Mutating a minibinder against the copper-sensing repressor CsoR

The target is the bacterial copper-sensing transcriptional repressor CsoR.

Target sequence: MPKGVPRHQSVQQTVLHRLKITRGHLDRVINMVEKGHYCIDVIHQSLAVQAALKATDEVILKNHMETCVAAEIKKGNATEVIDEVMKVMGKSSHG

Starting binder sequence: SREEREEARRNRFIALMLVRLRKKLGLSEAEFRQIQNKSLRALRRHGASDESLRDIKRIADEEIAR

The predicted pose of the binder on its target:
């Protein structure tokens, strides 16, 4: 059993797994549209796919914060790296 | 509403990540306040409401006090 597997490799496997599940979910939504399912049911499934992608983004951002952002702050580059991360987290489409 | 729940989740995520960053870097209270203030100002620049900023600060302060 490997010990000391690099964190970003473990995170990479988690992210890939989540994305593959989400891709399969999206394939099911595509099939619903092809078969003429009720539009509100399709939208509910589309919203679930979006939520799954957002959850995956949080995994990515958590790892980025704990690795790259911490390192850049330690080097004195806090302003730029913080702005980059907060831009992603801020909902600019609404404000 | 769905939007309110999503915003609350985002605010909690940001607050907890800032607290985890404090722990990882061993930041003093003064150092953490500087990083927190930079983060809140950046969020405001990118559209976060004043209510969200207050919520993020409140959650972070509560978590640190634990």
């Amino acid at each position: 059993m490997p010990k000391g597997v690099p964190r970003h490799q473990s995170v990479q496997q988690t992210v890939l797994h989540r994305l593959k599940i989400t891709r399969g979910h999206l394939d099911r939504v595509i099939n619903m549209v092809e078969k003429g399912h009720y539009c509100i049911d399709v939208i509910h499934q589309s919203l679930a796919v979006q939520a799954a992608l957002k959850a995956t983004d949080e995994v990515i951002l958590k790892n980025h914060m704990e690795t790259c952002v911490a390192a850049e702050i330690k080097k004195g580059n806090a302003t730029e790296v913080i702005d980059e991360v907060m831009k992603v987290m801020g909902k600019s489409s609404h404000g | 509403s769905r939007e309110e729940r999503e915003e609350a989740r985002r605010n909690r995520f940001i607050a907890l990540m800032l607290v985890r960053l404090r722990k990882k870097l061993g930041l003093s209270e003064a150092e953490f306040r500087q990083i927190q203030n930079k983060s809140l100002r950046a969020l405001r620049r990118h559209g976060a409401s004043d209510e969200s900023l207050r919520d993020i600060k409140r959650i972070a302060d509560e978590e640190i006090a634990r």

All structures and outcomes here are computational predictions, and none comes from an experiment.

Trial 1 is L43V/G47Q. Leu43, in the binder's second helix, rests against target Met86, while loop residue Gly47 has no steady partner. The predicted effect is negative, and the variant cannot be confidently placed on CsoR. Valine suits a helix less well than leucine, and the loop may need glycine's flexibility, so either mutation could be responsible. The starting design remains the baseline.

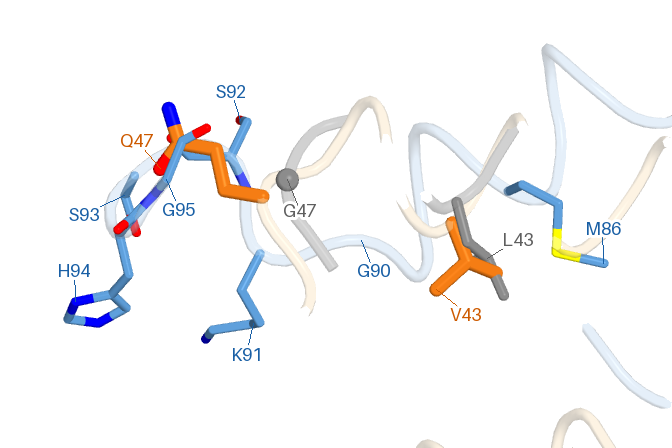
L43V/G47Q laid onto the earlier pose near target Met86 and Gly90 through Gly95, with old side chains gray, new ones orange and target residues blue. Only one of the repeated predictions is pictured each time, with dashes for its possible hydrogen bonds; the text follows the consensus of the predictions, so the two can differ.

Trial 2, M17H/K24W, changes the first helix, where Met17 touches target Lys62 and Met65, and Lys24 lies against target Glu66 and Ala70. The pair is expected to hurt badly and is dropped. No reliable binding mode emerges. Two flexible chains become rigid rings, which may fit poorly against the target helix, but their effects cannot be separated.

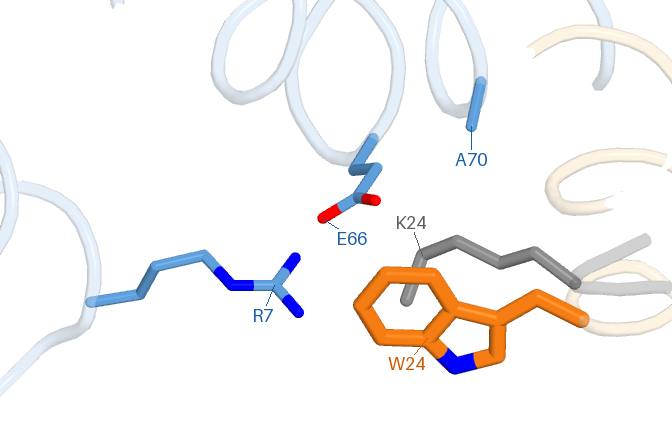
K24W overlaid on the earlier pose, with target Arg7, Glu66 and Ala70.

Trial 3 makes Q34R/H46K in the second helix. Gln34 has no consistent contact, whereas His46 hydrogen bonds to target Asp83 and packs against both it and Lys87. The predicted effect is strongly negative, leaving the baseline unchanged. The variant's placement is uncertain. Lysine might not reproduce the histidine's hydrogen bond and could be repelled by target Lys87, though Q34R may contribute too.

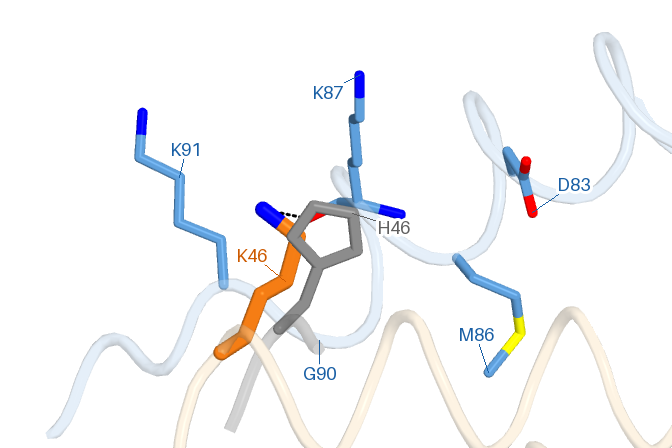
H46K with target Asp83, Met86 and Lys87.

Trial 4 tests A42R, at a second-helix alanine that sits against target Met86. It is expected to hurt and is not kept. There is no trustworthy complex to inspect, but a plausible reading is that arginine lacks room where a methyl group fits, even with the target's acidic Asp83 nearby.

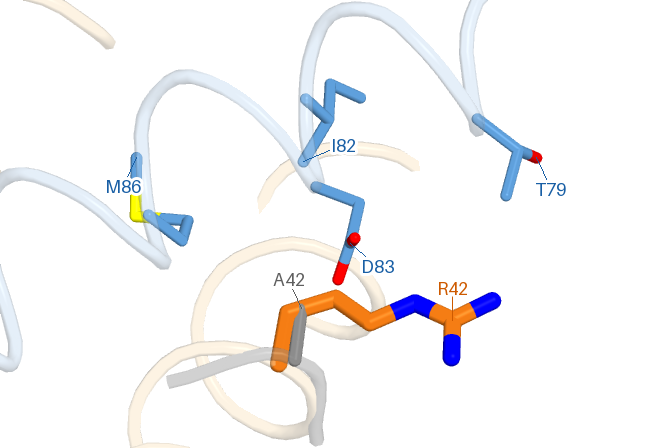
A42R with target Thr79, Ile82, Asp83 and Met86.

Trial 5, L43A, shortens the second-helix leucine that touches target Met86. The predicted effect is neutral, so the baseline stays. Ala43 only grazes Met86 and binder Ser39 loses contact with it, while binder His46 now reaches it and binder Arg10 meets target Met89. These shifts may offset each other. Leucine's bulk seems dispensable, so a smaller side chain alone is unlikely to explain trial 1.

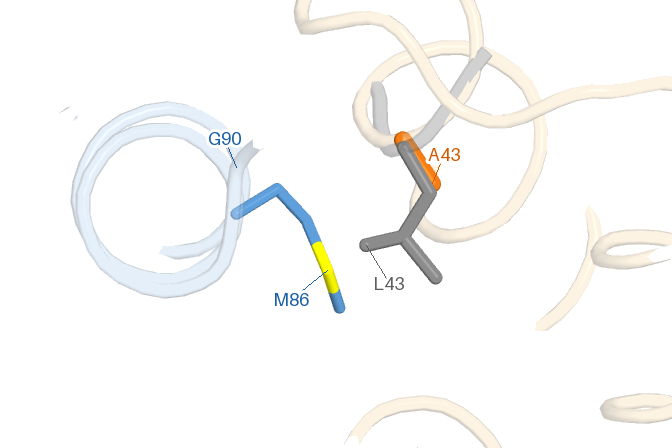
L43A with target Met86 and Gly90.

Trial 6 combines L25S/H46M. Leu25, in the first helix, covers target Ala70 and Ile73, and His46 supplies the hydrogen bond to target Asp83. This is expected to hurt a great deal and is discarded. The binder finds no convincing position. Serine gives up hydrophobic surface and methionine cannot donate the hydrogen bond, so either loss could matter.

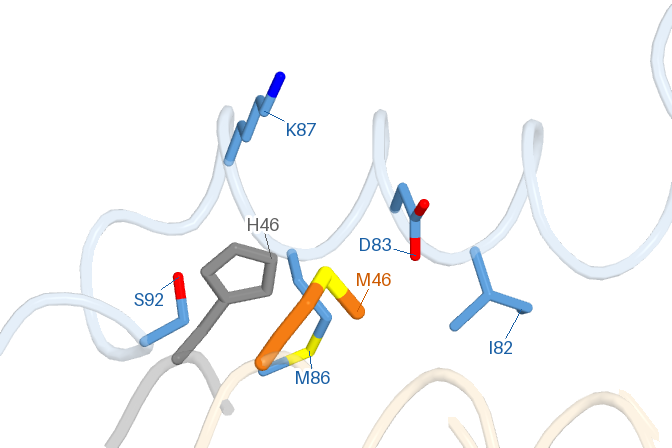
H46M with target Ile82, Asp83, Met86 and Lys87.

Trial 7 is E7R, a charge reversal early in the first helix, where Glu7 has no stable target contact. The predicted effect is positive, and E7R joins the baseline. Arg7 hydrogen bonds to the backbone of target His94 and lies against Gly95 in the C-terminal tail. Binder Arg9 gains a salt bridge to target Glu58, and binder Arg10 contacts target Met89 and bonds to the Ser93 backbone, although binder Ser39 leaves target Met86. Arginine is long and can donate hydrogen bonds to exposed backbone carbonyls, which probably helps it engage the tail where glutamate cannot.

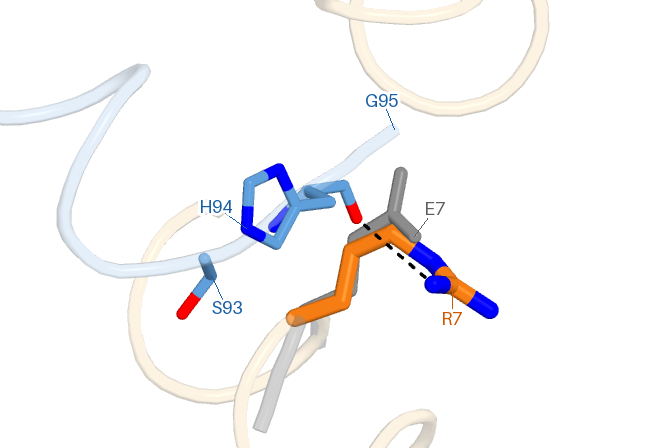
E7R with target Ser93, His94 and Gly95.

Trial 8 tries K38Q. Lys38, in the second helix, hydrogen bonds to target Thr79 and leans on Ile82. The mutation is expected to make little difference and is not adopted. Gln38 merely brushes target Ala78, Thr79 and Ile82, while binder Gly47 gains a backbone hydrogen bond with target Gly95. Either the lysine contributes modestly or the new bond compensates.

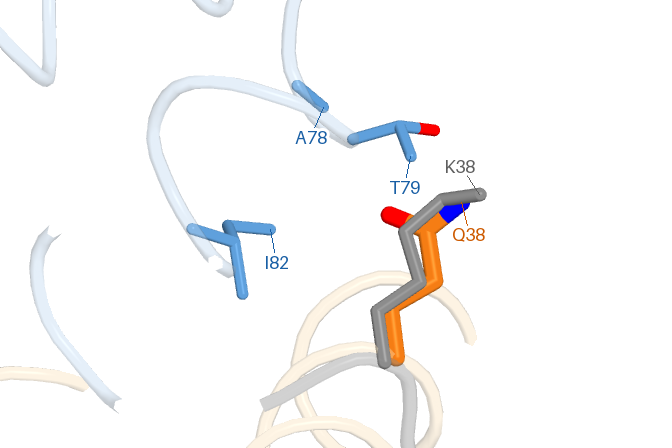
K38Q with target Ala78, Thr79 and Ile82.

Trial 9, A42Y, puts an aromatic ring in place of the alanine facing target Met86. The predicted effect is strongly negative, and Ala42 stays. No dependable arrangement is found. Arginine and tyrosine differ chemically but are both large, which points to limited space at this position.

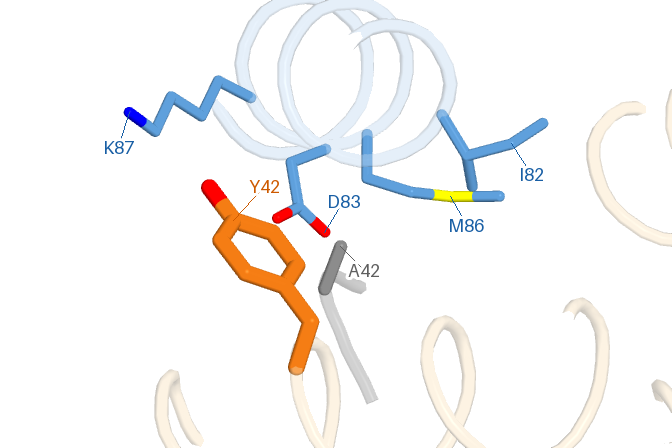
A42Y with target Ile82, Asp83, Met86 and Lys87.

Trial 10 is M17Q, at the first-helix methionine touching target Lys62 and Met65. It is expected to help and is carried forward with E7R. Gln17 keeps only the Met65 contact, while binder Leu18 and Ser39 settle onto target Met86. Binder Arg10 trades target Ser93 for a backbone hydrogen bond to Gly90, and binder Arg7 stops packing against target Gly95. Glutamine is flexible and similar in length to methionine, and its polarity may suit the target's nearby charges. Its own contacts do not explain the gain, which could come from the repacking around Met86.

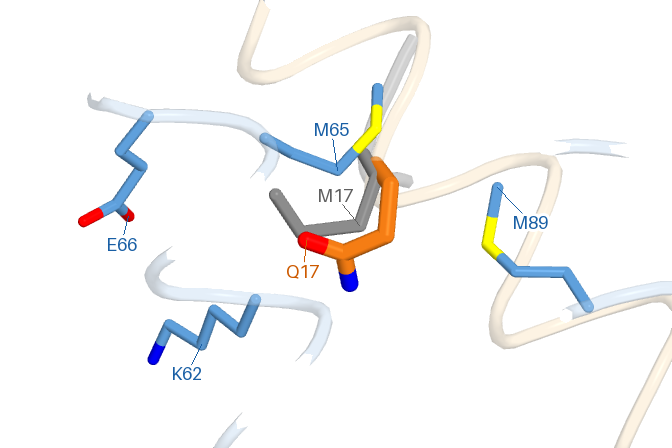
M17Q with target Lys62, Met65, Glu66 and Met89.

Trial 11, F13W, enlarges the first-helix ring that sits among target Glu58, Leu61 and Met89. Its predicted effect is negative, so Phe13 is retained. Trp13 touches the same three residues, and contacts appear from binder Gln17 to target Met89 and binder Ala42 to target Asp83. However, binder Ile14 and Leu18 come off target Met86, and binder Arg20 loses its salt bridge to target Glu66. The larger ring seems to keep its own partners while displacing its neighbours.

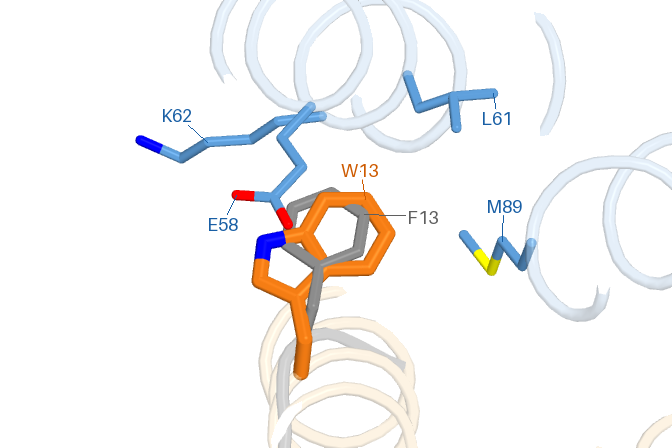
F13W with target Glu58, Leu61, Lys62 and Met89.

Trial 12 is H46L alone, replacing the histidine that bonds to target Asp83 and touches Lys87. This is expected to hurt, and the baseline holds. Leu46 packs against target Met86 and Lys87 but no longer engages Asp83, and binder Leu18 loses Met86. Hydrophobic contact apparently does not replace the hydrogen bond, a reading consistent with both earlier double mutants that remove His46.

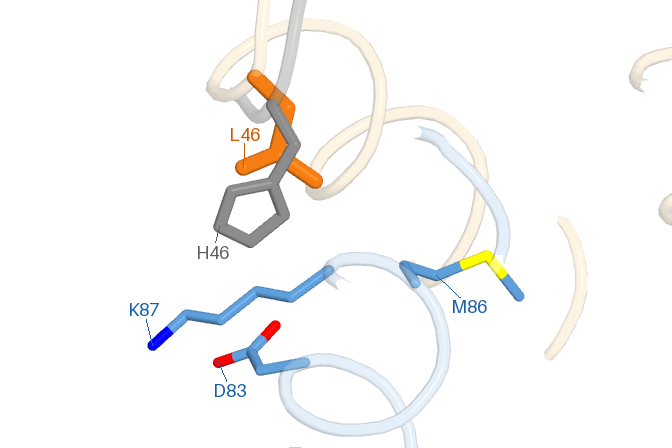
H46L with target Asp83, Met86 and Lys87.

Trial 13 pairs K38T/A48W. In the baseline, Lys38 touches target Ala78 and Ile82 and bonds to Thr79, while loop residue Ala48 has no regular partner. The predicted effect is negative, and neither is kept. Thr38 retains only Ile82, and Trp48 reaches target Gly90. Binder Arg10 loses its bond to Gly90 and rests on target Ser93, while binder Leu18 and Ser39 leave target Met86. The tryptophan may crowd the tail, or threonine may serve the helix poorly; the trial cannot tell these apart.

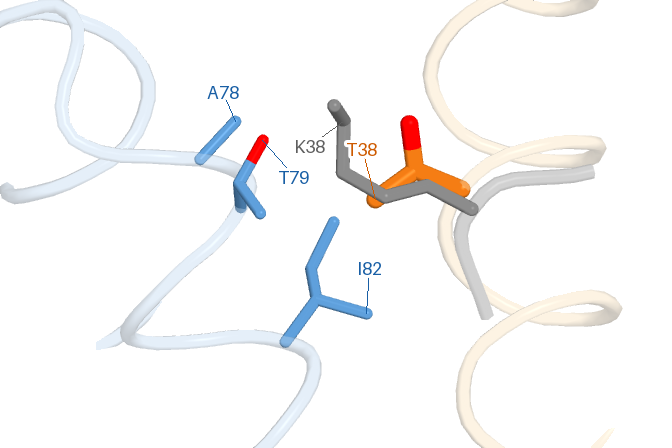
K38T with target Ala78, Thr79 and Ile82.

Trial 14, F13K, swaps the ring contacting target Glu58, Leu61 and Met89 for a charged chain. It is expected to hurt severely and is set aside. The complex can no longer be modelled with confidence. Lysine could in principle pair with Glu58, but it probably cannot cover Leu61 and Met89 as a flat, nonpolar ring does.

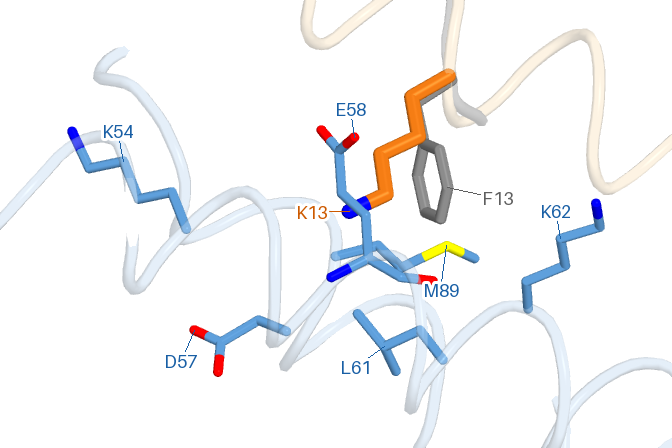
F13K laid onto the earlier pose, with target residues including Glu58, Leu61, Lys62 and Met89.

Trial 15 makes L18F/S39A. Leu18 in the first helix and Ser39 in the second both touch target Met86. The predicted effect is positive, and both mutations enter the baseline. Phe18 spans target Met65 and Met86, and Ala39 stays on Met86. Binder Lys24 picks up packing with target Glu66 and Ala70, and binder Arg10 moves its backbone bond from target Gly90 to Ser93. Binder His46 loses packing with target Asp83 but keeps the hydrogen bond. Aromatic rings pack well against methionine, and alanine is nonpolar and favors helices, so either or both may account for the gain.

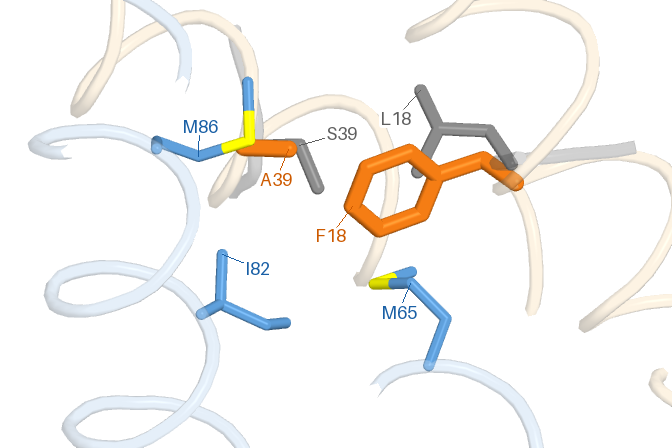
L18F/S39A with target Met65, Ile82 and Met86.

Trial 16 applies F13K to this updated baseline, where Phe13 still contacts target Glu58, Leu61 and Met89. The predicted effect is again strongly negative, with no credible placement, and the mutation is rejected. The new packing around target Met86 apparently cannot make up for losing this ring.

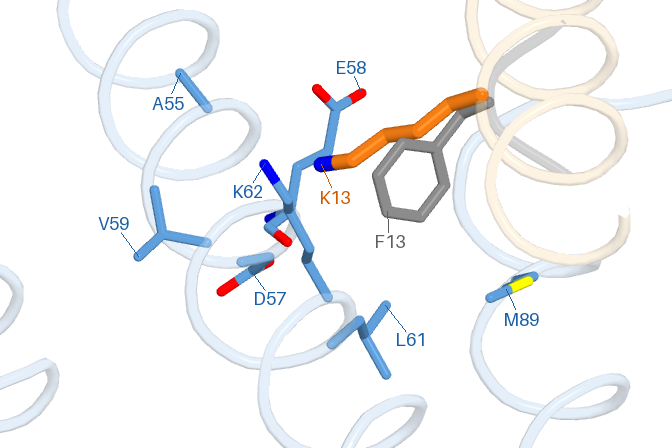
F13K overlaid on the earlier pose, with target residues including Asp57, Glu58, Leu61 and Met89.

Trial 17 is R20E. Arg20, in the first helix, forms a salt bridge with target Glu66 but also lies near the positive charge of target Lys62. The mutation is expected neither to help nor to hurt appreciably, so Arg20 remains. Glu20 makes no lasting contact. Removing an attraction and a repulsion together may roughly cancel out.

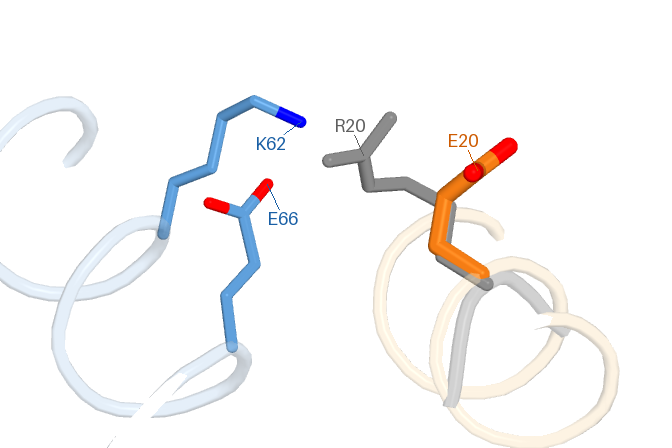
R20E with target Lys62 and Glu66.

The best design overall carries E7R/M17Q/L18F/S39A. The predicted effect relative to the start is strongly positive, and the interface is modelled with confidence.

Final sequence: SREERERARRNRFIALQFVRLRKKLGLSEAEFRQIQNKALRALRRHGASDESLRDIKRIADEEIAR

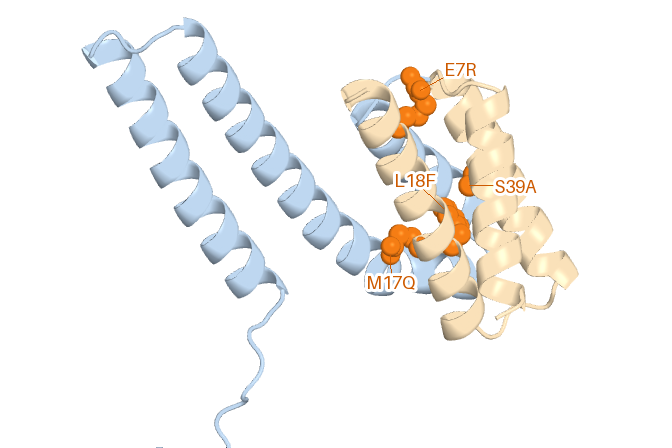
The whole final complex, with the target pale blue, the binder pale orange and the E7R/M17Q/L18F/S39A side chains as orange spheres.

The predictions favor a binder that closely covers CsoR's methionine-rich surface. Binder Phe13 sits over target Leu61 and Met89, with Ile14 beside it on Met86 and Met89. Binder Phe18 and Ala39, tested only together, suit the patch formed by target Met65 and Met86, and glutamine is preferred to methionine at binder position 17. Binder Leu21, Leu25 and Ile35 extend the nonpolar face over target Ala70, Ile73 and Ile82, although none is tested alone.

Around that core, the predictions favor binder His46 hydrogen bonding to target Asp83, and arginines early in the first helix reaching target Glu58 and the tail backbone. Binder positions 20, 38 and 43 each tolerate the single mutation tried. The changes to avoid are lysine or a larger ring at binder position 13, bulky side chains in place of Ala42, and replacements for His46 that give up its hydrogen bond.